Client: How does a small helical protein grip a surface that mixes exposed greasy side chains with a few charged and polar ones?

Consultant: It has to cover the grease without burying a charge that lacks a partner. That is the problem posed by this site on a STAS/SEC14 domain-containing protein from Archangium. The structures and binding effects we discuss are computed, not measured, and may be mistaken.

Client: The target sequence is: MNRAAPFTFDDSLWPLLGVRLTGELSRQEFEAYLDRSTQYLQRGEQHVCIFDLSALWLLSSEQRQRHALWLEKNAALMRRTLLGLAYVITSPTVVLTMSVIFHFRPPPVPYTLVTRLDAARAWAAWHLDEAGLRAQAERVRSQLYEGTFVGTGSGRGPAQLSGPC

The starting minibinder, 69 residues long, is: MEFKIKGETKEEALEVIYLLFSYLNSIDVENLEEEYIKTGDLILEVIHDIIKANGVTQEEVKEYEKRKQ

In silico complex, binder last:
């Protein structure tokens, strides 16, 4: 039995949405992840996503192609709702995995790749600020200093220069 | 193409998987050209096919990597 959740969504700091992919997803799990991603877009609210891919192992060729198709189908909605995408990636193999998907269909919104979750959260808060969601950006920043990254797969990071790409 | 990757053991499959992952992990991803993306796509597919054909788990690959250090 698989003990680790293959994907999780954390909207506790909405309009910051955290998504984690872990290991390898079955076909059913991957479709559920895409369906849940679509549901968040369909809220119609401005938000920033962090994709924590630091524990991702593999996506099949079918999954990579399916993800590219999903991006194509949802591009207009993403442009209206997503302020940005921050990817937490620590493996060159996962960078390549994402590069294959983006080669077929690039993200239609600003994105960044970082190696630490705290850098991704700082980047996300910056984009919330730039969109005029200042109170929400401050809430994200205050949770970074109050919270811990225990249980999210990354340690507490020191201050790291992160900026918009 | 037909490979005899299932020779005697899952161990032989693990060695091939390890070498292919090692290659992918050595790529300079900061200077990733389109032809390397297409080649990488094919190698990822080969890795996945070998994993599935031999019933390899992520844990087994991790243990193999530790033995090679």
């Amino acid at each position: 039995m698989n003990r680790a959740a293959p994907f999780t969504f954390d909207d506790s700091l909405w309009p910051l949405l955290g998504v984690r992919l872990t290991g390898e997803l079955s076909r059913q799990e991957f479709e559920a992840y895409l369906d849940r991603s679509t549901q968040y877009l369909q809220r119609g609210e401005q938000h920033v996503c962090i994709f924590d891919l630091s524990a991702l192992w593999l996506l099949s060729s079918e999954q990579r192609q399916r993800h590219a198709l999903w991006l194509e189908k949802n591009a207009a909605l993403m442009r209206r709702t997503l302020l940005g995408l921050a990817y937490v990636i620590t493996s060159p193999t996962v960078v390549l995995t994402m590069s294959v998907i983006f080669h077929f269909r690039p993200p239609p919104v600003p994105y960044t790749l970082v190696t630490r979750l705290d850098a991704a959260r700082a980047w996300a808060a910056w984009h919330l600020d730039e969109a005029g969601l200042r109170a929400q950006a401050e809430r994200v920043r205050s949770q970074l200093y109050e919270g811990t990254f225990v249980g999210t797969g990354s340690g507490r990071g020191p201050a790291q220069l992160s900026g918009p790409c | 193409m037909e490979f005899k990757i299932k020779g005697e053991t899952k161990e032989e499959a693990l060695e091939v998987i390890y070498l292919l992952f090692s290659y992918l992990n050595s790529i300079d991803v900061e200077n990733l050209e389109e032809e390397y993306i297409k080649t990488g796509d094919l190698i990822l597919e080969v890795i996945h096919d070998i994993i599935k054909a031999n019933g390899v788990t992520q844990e087994e690959v991790k243990e193999y990597e530790k033995r090679k250090q």

How do they meet?

Consultant: Three binder helices and a loop cover the target's W57, L58 and a helical stretch from P92 to H103. Binder D41 and K52 form salt bridges with target R64 and E24, respectively. This design is our initial baseline, the best so far, against which a mutant is judged. All changes are in the binder.

Client: Take L42I with Q58K. L42 has no steady target contact, while Q58, in the third helix, lies against target W57.

Consultant: The predicted effect is strongly negative. I42 stays out of contact and K58 still meets W57, but binder K52 loses its salt bridge. The added positive charge may disturb that end of the interface.

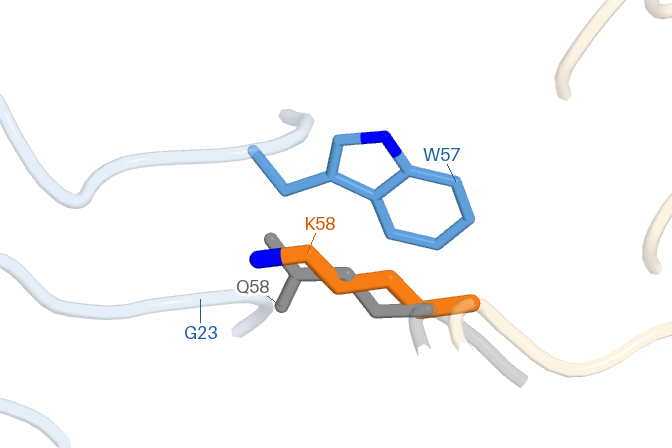
Q58K beside target G23 and W57, with the old side chain gray, the new one orange and target residues blue. In every panel, a dashed line is a polar contact in that particular model; a bond that most other predictions lack is treated as absent in the text.

Client: What about L42K and Q58Y, at the same two positions?

Consultant: That is a large predicted loss. K42 makes no steady contact and Y58 still touches target W57, so the contacts don't explain it.

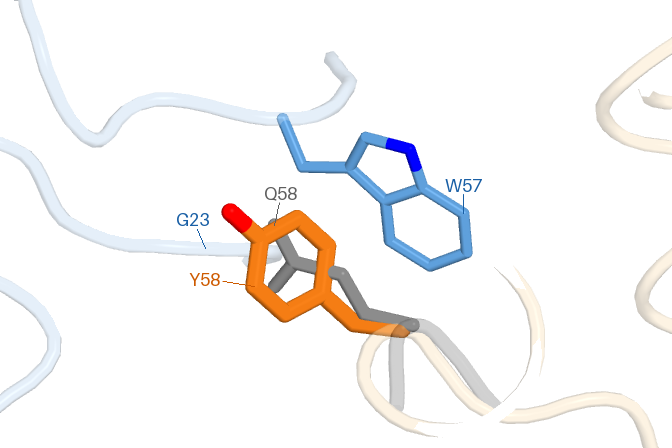
Q58Y with target G23 and W57.

Client: How about L24I with E30G? L24, in the first helix, touches target L96, and E30 is a loop residue without a steady partner.

Consultant: The modelled interface improves, and this becomes the baseline. I24 reaches target P92 as well as L96. Binder V29 gains target L96 and binder L44 gains target T97, although binder N25 loses a hydrogen bond to target T93. G30 has no steady contact. Isoleucine's shape or glycine's flexibility may let the nonpolar surfaces settle together.

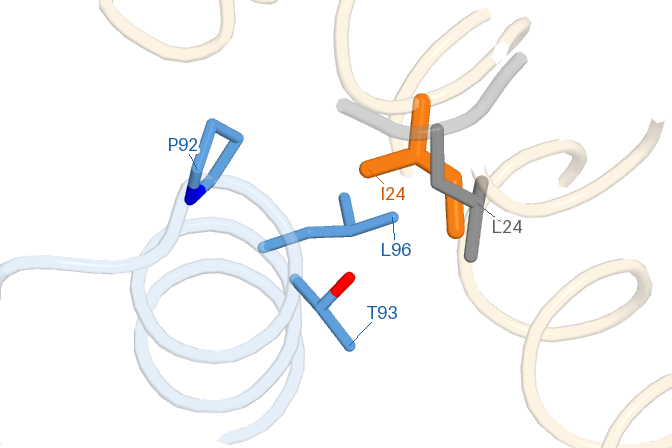
L24I among target P92, T93 and L96.

Client: Suppose we add I24V and V61F. I24 covers target P92 and L96, and V61, in the third helix, touches target W57.

Consultant: The pair is predicted to weaken binding. V24 keeps L96 but trades P92 for T93, while F61 stays against W57. Valine may be too short, or phenylalanine too bulky.

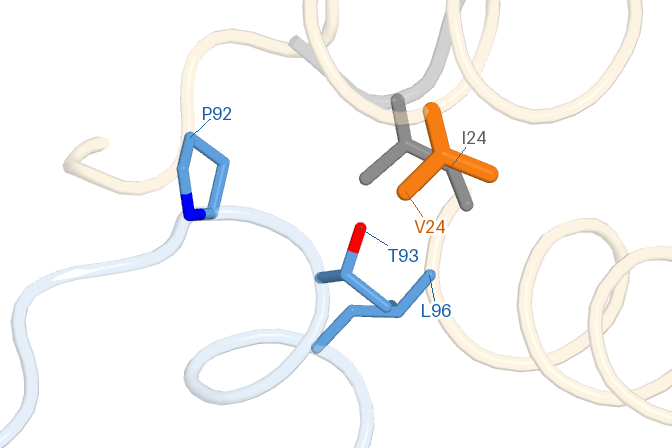
I24V near target P92, T93 and L96.

Client: And E34L with Q58L? E34, in the second helix, rests against target H103, and Q58 against target W57.

Consultant: The modelled interface deteriorates sharply. Both leucines keep those partners, so the contacts leave the cause unclear. Greasier side chains evidently don't guarantee a gain.

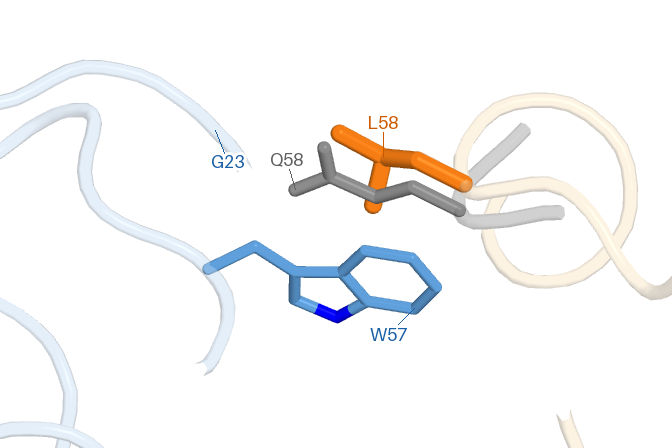
Q58L alongside target G23 and W57.

Client: What happens with F21T and I37Y? F21, in the first helix, touches target L58 and T93. I37, in the second, touches target V100 and H103.

Consultant: They are predicted to diminish binding greatly, and no reliable bound arrangement emerges. Threonine may leave a hollow where the ring sat, while tyrosine may crowd the target's helix.

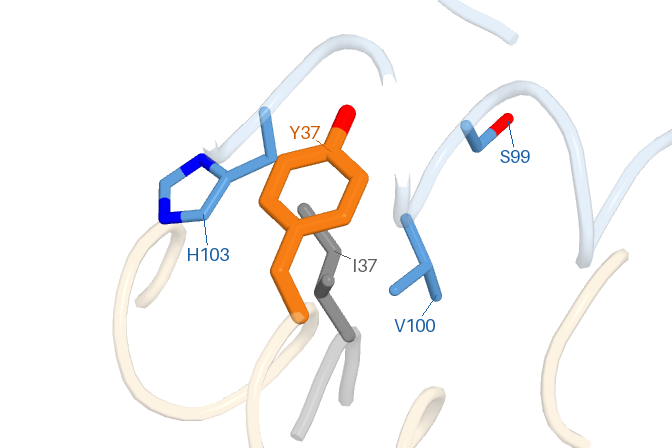
I37Y with target S99, V100 and H103.

Client: Consider K38Y and I51V, both in the second helix. K38 has no steady contact, and I51 leans on target W57.

Consultant: This is a predicted gain, so both changes join the baseline. Y38 reaches target F104, and V51 touches target L58 as well as W57. Binder I37 also picks up target S99, and binder I47 meets target L58. Tyrosine plausibly extends the covered surface with an aromatic contact, while the smaller valine may allow a closer approach. Neither can take the credit alone.

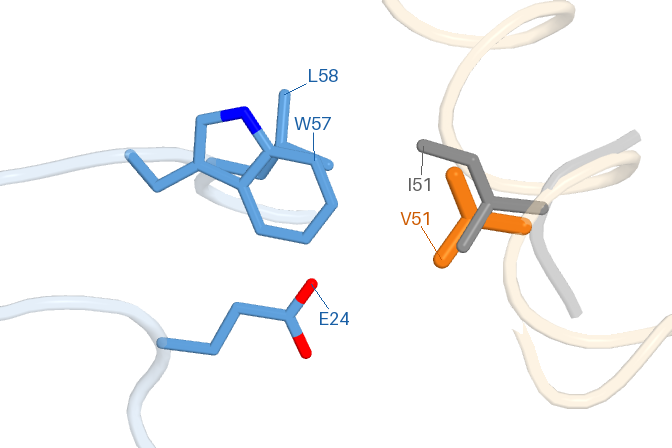
I51V near target E24, W57 and L58.

Client: How do V29L and H48Y fare? V29 sits in the loop over target P92, V95 and L96, and H48, in the second helix, touches target S60.

Consultant: Their predicted effect is negative. L29 keeps the same partners and Y48 adds target L58 and L59, but binder F21 loses the contact it has with target W57 in the baseline. The extra bulk may shift the binder enough to disturb existing packing.

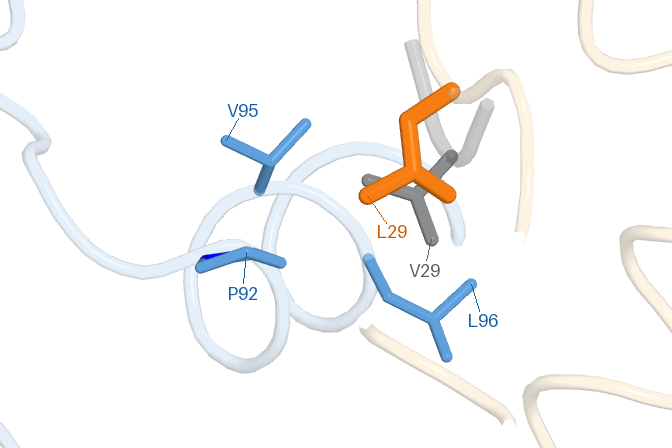
V29L against target P92, V95 and L96.

Client: What of F21K with Q58E? F21 spans target W57, L58 and T93, and Q58 also borders W57.

Consultant: A large loss is predicted, with no dependable placement of the binder. Both changes bring charge to a largely nonpolar patch, where shedding water is probably costly.

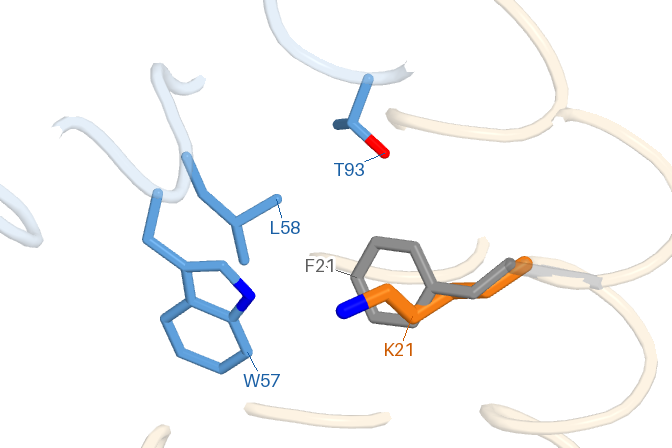
F21K, overlaid on the earlier design's pose, with target W57, L58 and T93.

Client: Now combine V29L, over target P92, V95 and L96, with Q58K, beside target W57.

Consultant: The combination is predicted to weaken binding severely, and the binder's position becomes uncertain. V29L accompanies a milder loss when paired with H48Y, which casts suspicion on Q58K without isolating it.

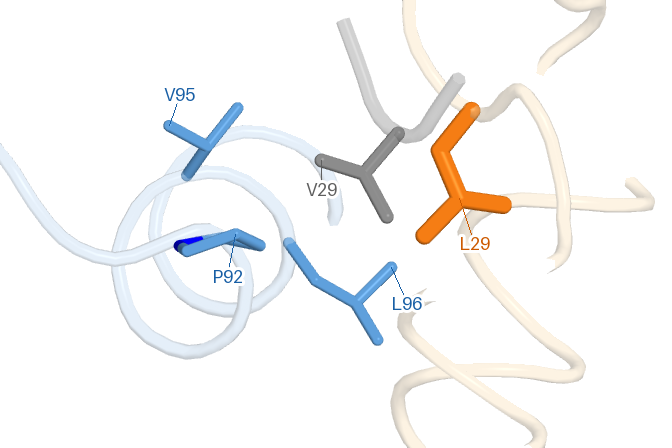
V29L, overlaid on the earlier design's pose, with target P92, V95 and L96.

Client: And F21N with I37V? F21 covers target W57, L58 and T93, while I37 covers target S99, V100 and H103.

Consultant: The modelled interface deteriorates. N21 hydrogen-bonds to T93 but gives up W57 and L58, and V37 loses S99. Binder I47 and V61 also let go of target L58 and W57, respectively. Binder I24 gains target T93, and binder H48 gains target L58 and a hydrogen bond to target E24. These additions apparently cannot repay the lost nonpolar cover.

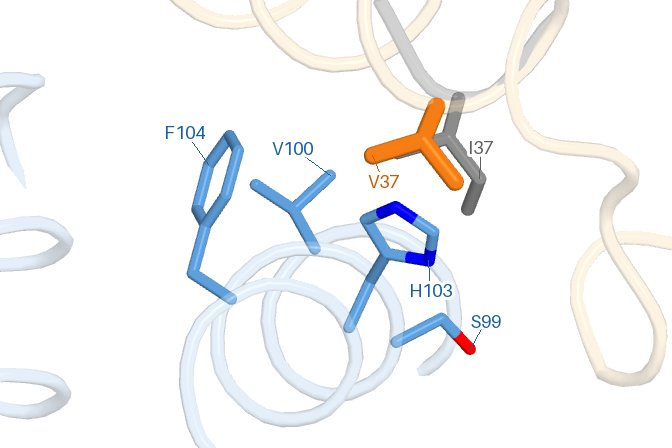
I37V beside target S99, V100, H103 and F104.

Client: Take F21S with Q58W, where both old residues touch target W57, and F21 also touches L58 and T93.

Consultant: The predicted effect is heavily negative. S21 only grazes T93, while W58 spreads across target G23, A55 and W57. Binder N25 gains target P92 and binder H48 bonds to target E24, but binder E45 leaves target S61. A ring added at 58 seemingly cannot replace the one removed at 21.

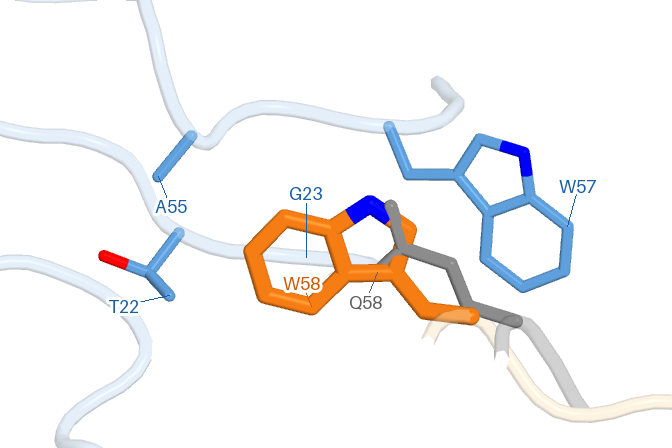
Q58W with target T22, G23, A55 and W57.

Client: What about V29R and L44G? V29 covers target P92, V95 and L96. L44, midway along the second helix, meets target R64, L96 and T97.

Consultant: They bring a large predicted loss, and no trustworthy complex forms in the model. Arginine puts charge over a greasy patch, while glycine removes a central side chain and may loosen the helix. Either could be responsible.

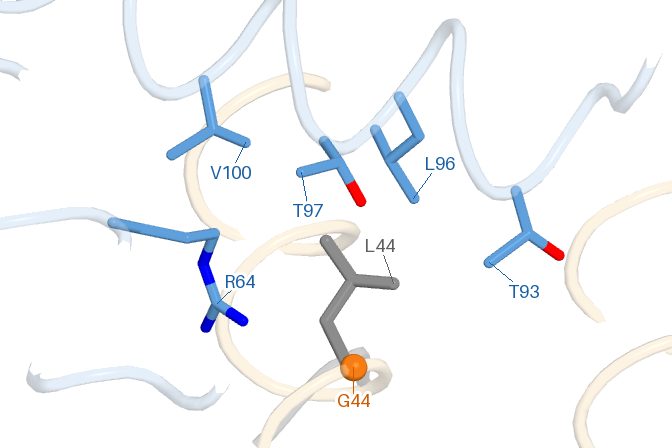
L44G, overlaid on the earlier design's pose, with target R64, T93, L96, T97 and V100.

Client: How about Y38L with L44H? Y38 touches target F104, and L44 has those same partners, R64, L96 and T97.

Consultant: This mutant is predicted to diminish binding sharply, leaving the docking unresolved. Leucine gives up the aromatic pairing, and polar histidine may suit the space beside L96 poorly.

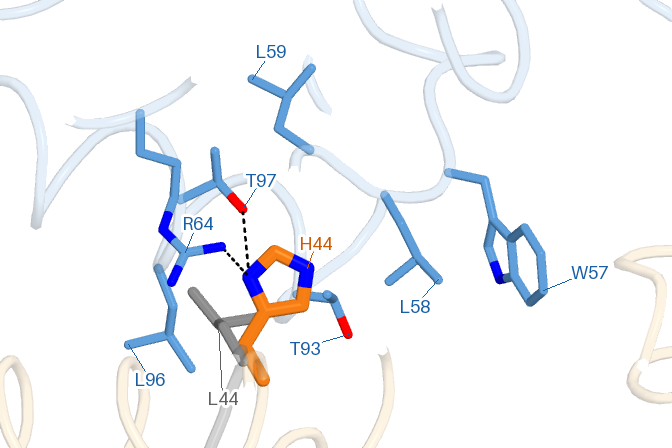
L44H amid target W57, L58, L59, R64, T93, L96 and T97.

Client: Suppose K52L accompanies Q58K. K52 makes the salt bridge to target E24, and Q58 adjoins target W57.

Consultant: The predicted loss is large, and the binding geometry is uncertain. Leucine cannot form that bridge, but every mutant containing Q58K fares this poorly, so the bridge's share is unknown.

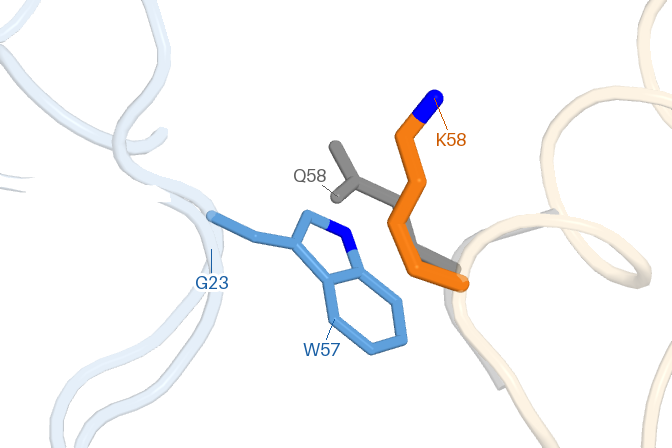
Q58K, overlaid on the earlier design's pose, with target G23 and W57.

Client: And I24Q with T57I? I24 lies against target P92 and L96, while T57, in a binder loop, only brushes target W57.

Consultant: The predicted effect is strongly negative, with no credible bound orientation. Glutamine's amide probably suits those nonpolar partners badly, though the loop change may contribute.

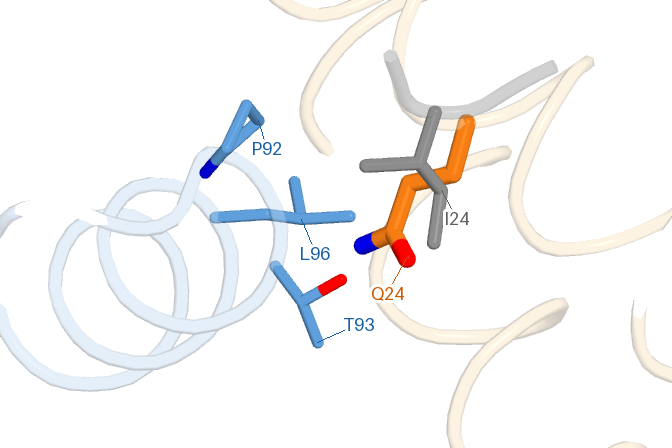
I24Q, overlaid on the earlier design's pose, with target P92, T93 and L96.

Client: What about L32I and K52Y? Loop residue L32 skims target L96, and K52 pairs with target E24.

Consultant: They are predicted to weaken binding. I32 makes only glancing contact with target L96 and S99, and Y52 has no steady partner. The missing salt bridge is the likeliest cause.

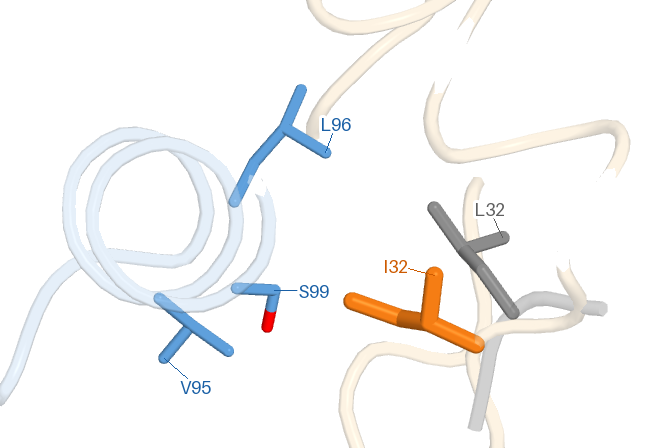
L32I near target V95, L96 and S99.

Client: Which design comes out best overall?

Consultant: The one carrying L24I, E30G, K38Y and I51V. It has a confidently modelled interface and is predicted to bind better than the start.

Its sequence is: MEFKIKGETKEEALEVIYLLFSYINSIDVGNLEEEYIYTGDLILEVIHDIVKANGVTQEEVKEYEKRKQ

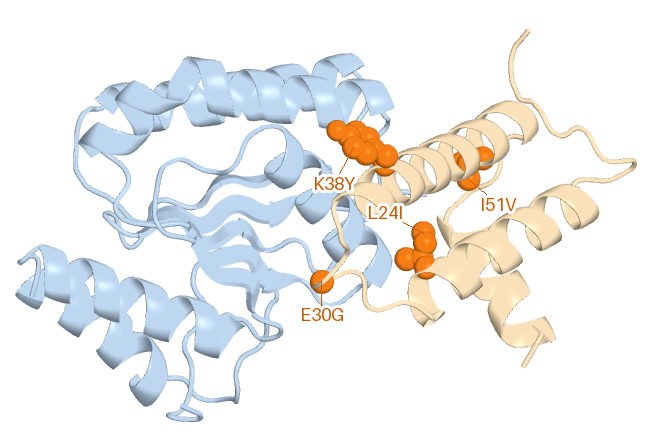
The final complex, with the target pale blue, the binder pale orange and side chains that differ from the start as orange spheres.

Client: So what does this target want from a binder?

Consultant: The predictions favor closely fitted nonpolar cover, supported by charge pairs. Target W57 and L58 take the binder's aromatic F21 and compact V51, with I47 and V61 alongside. The target helix from P92 to F104 takes the binder's aliphatic I24, V29, I37 and L44, plus aromatic Y38 against F104. Binder D41 and K52 supply opposite charges to target R64 and E24.

The predictions also favor keeping glutamine at binder position 58, since every mutant replacing it shows a large loss, although the contacts don't say why. They argue against small or polar residues at binder positions 21 and 44, polar or charged ones at 24 and 29, and removing the charge at 52. Added bulk is no sure benefit either. Because the changes all come in pairs, each single-position preference remains an inference.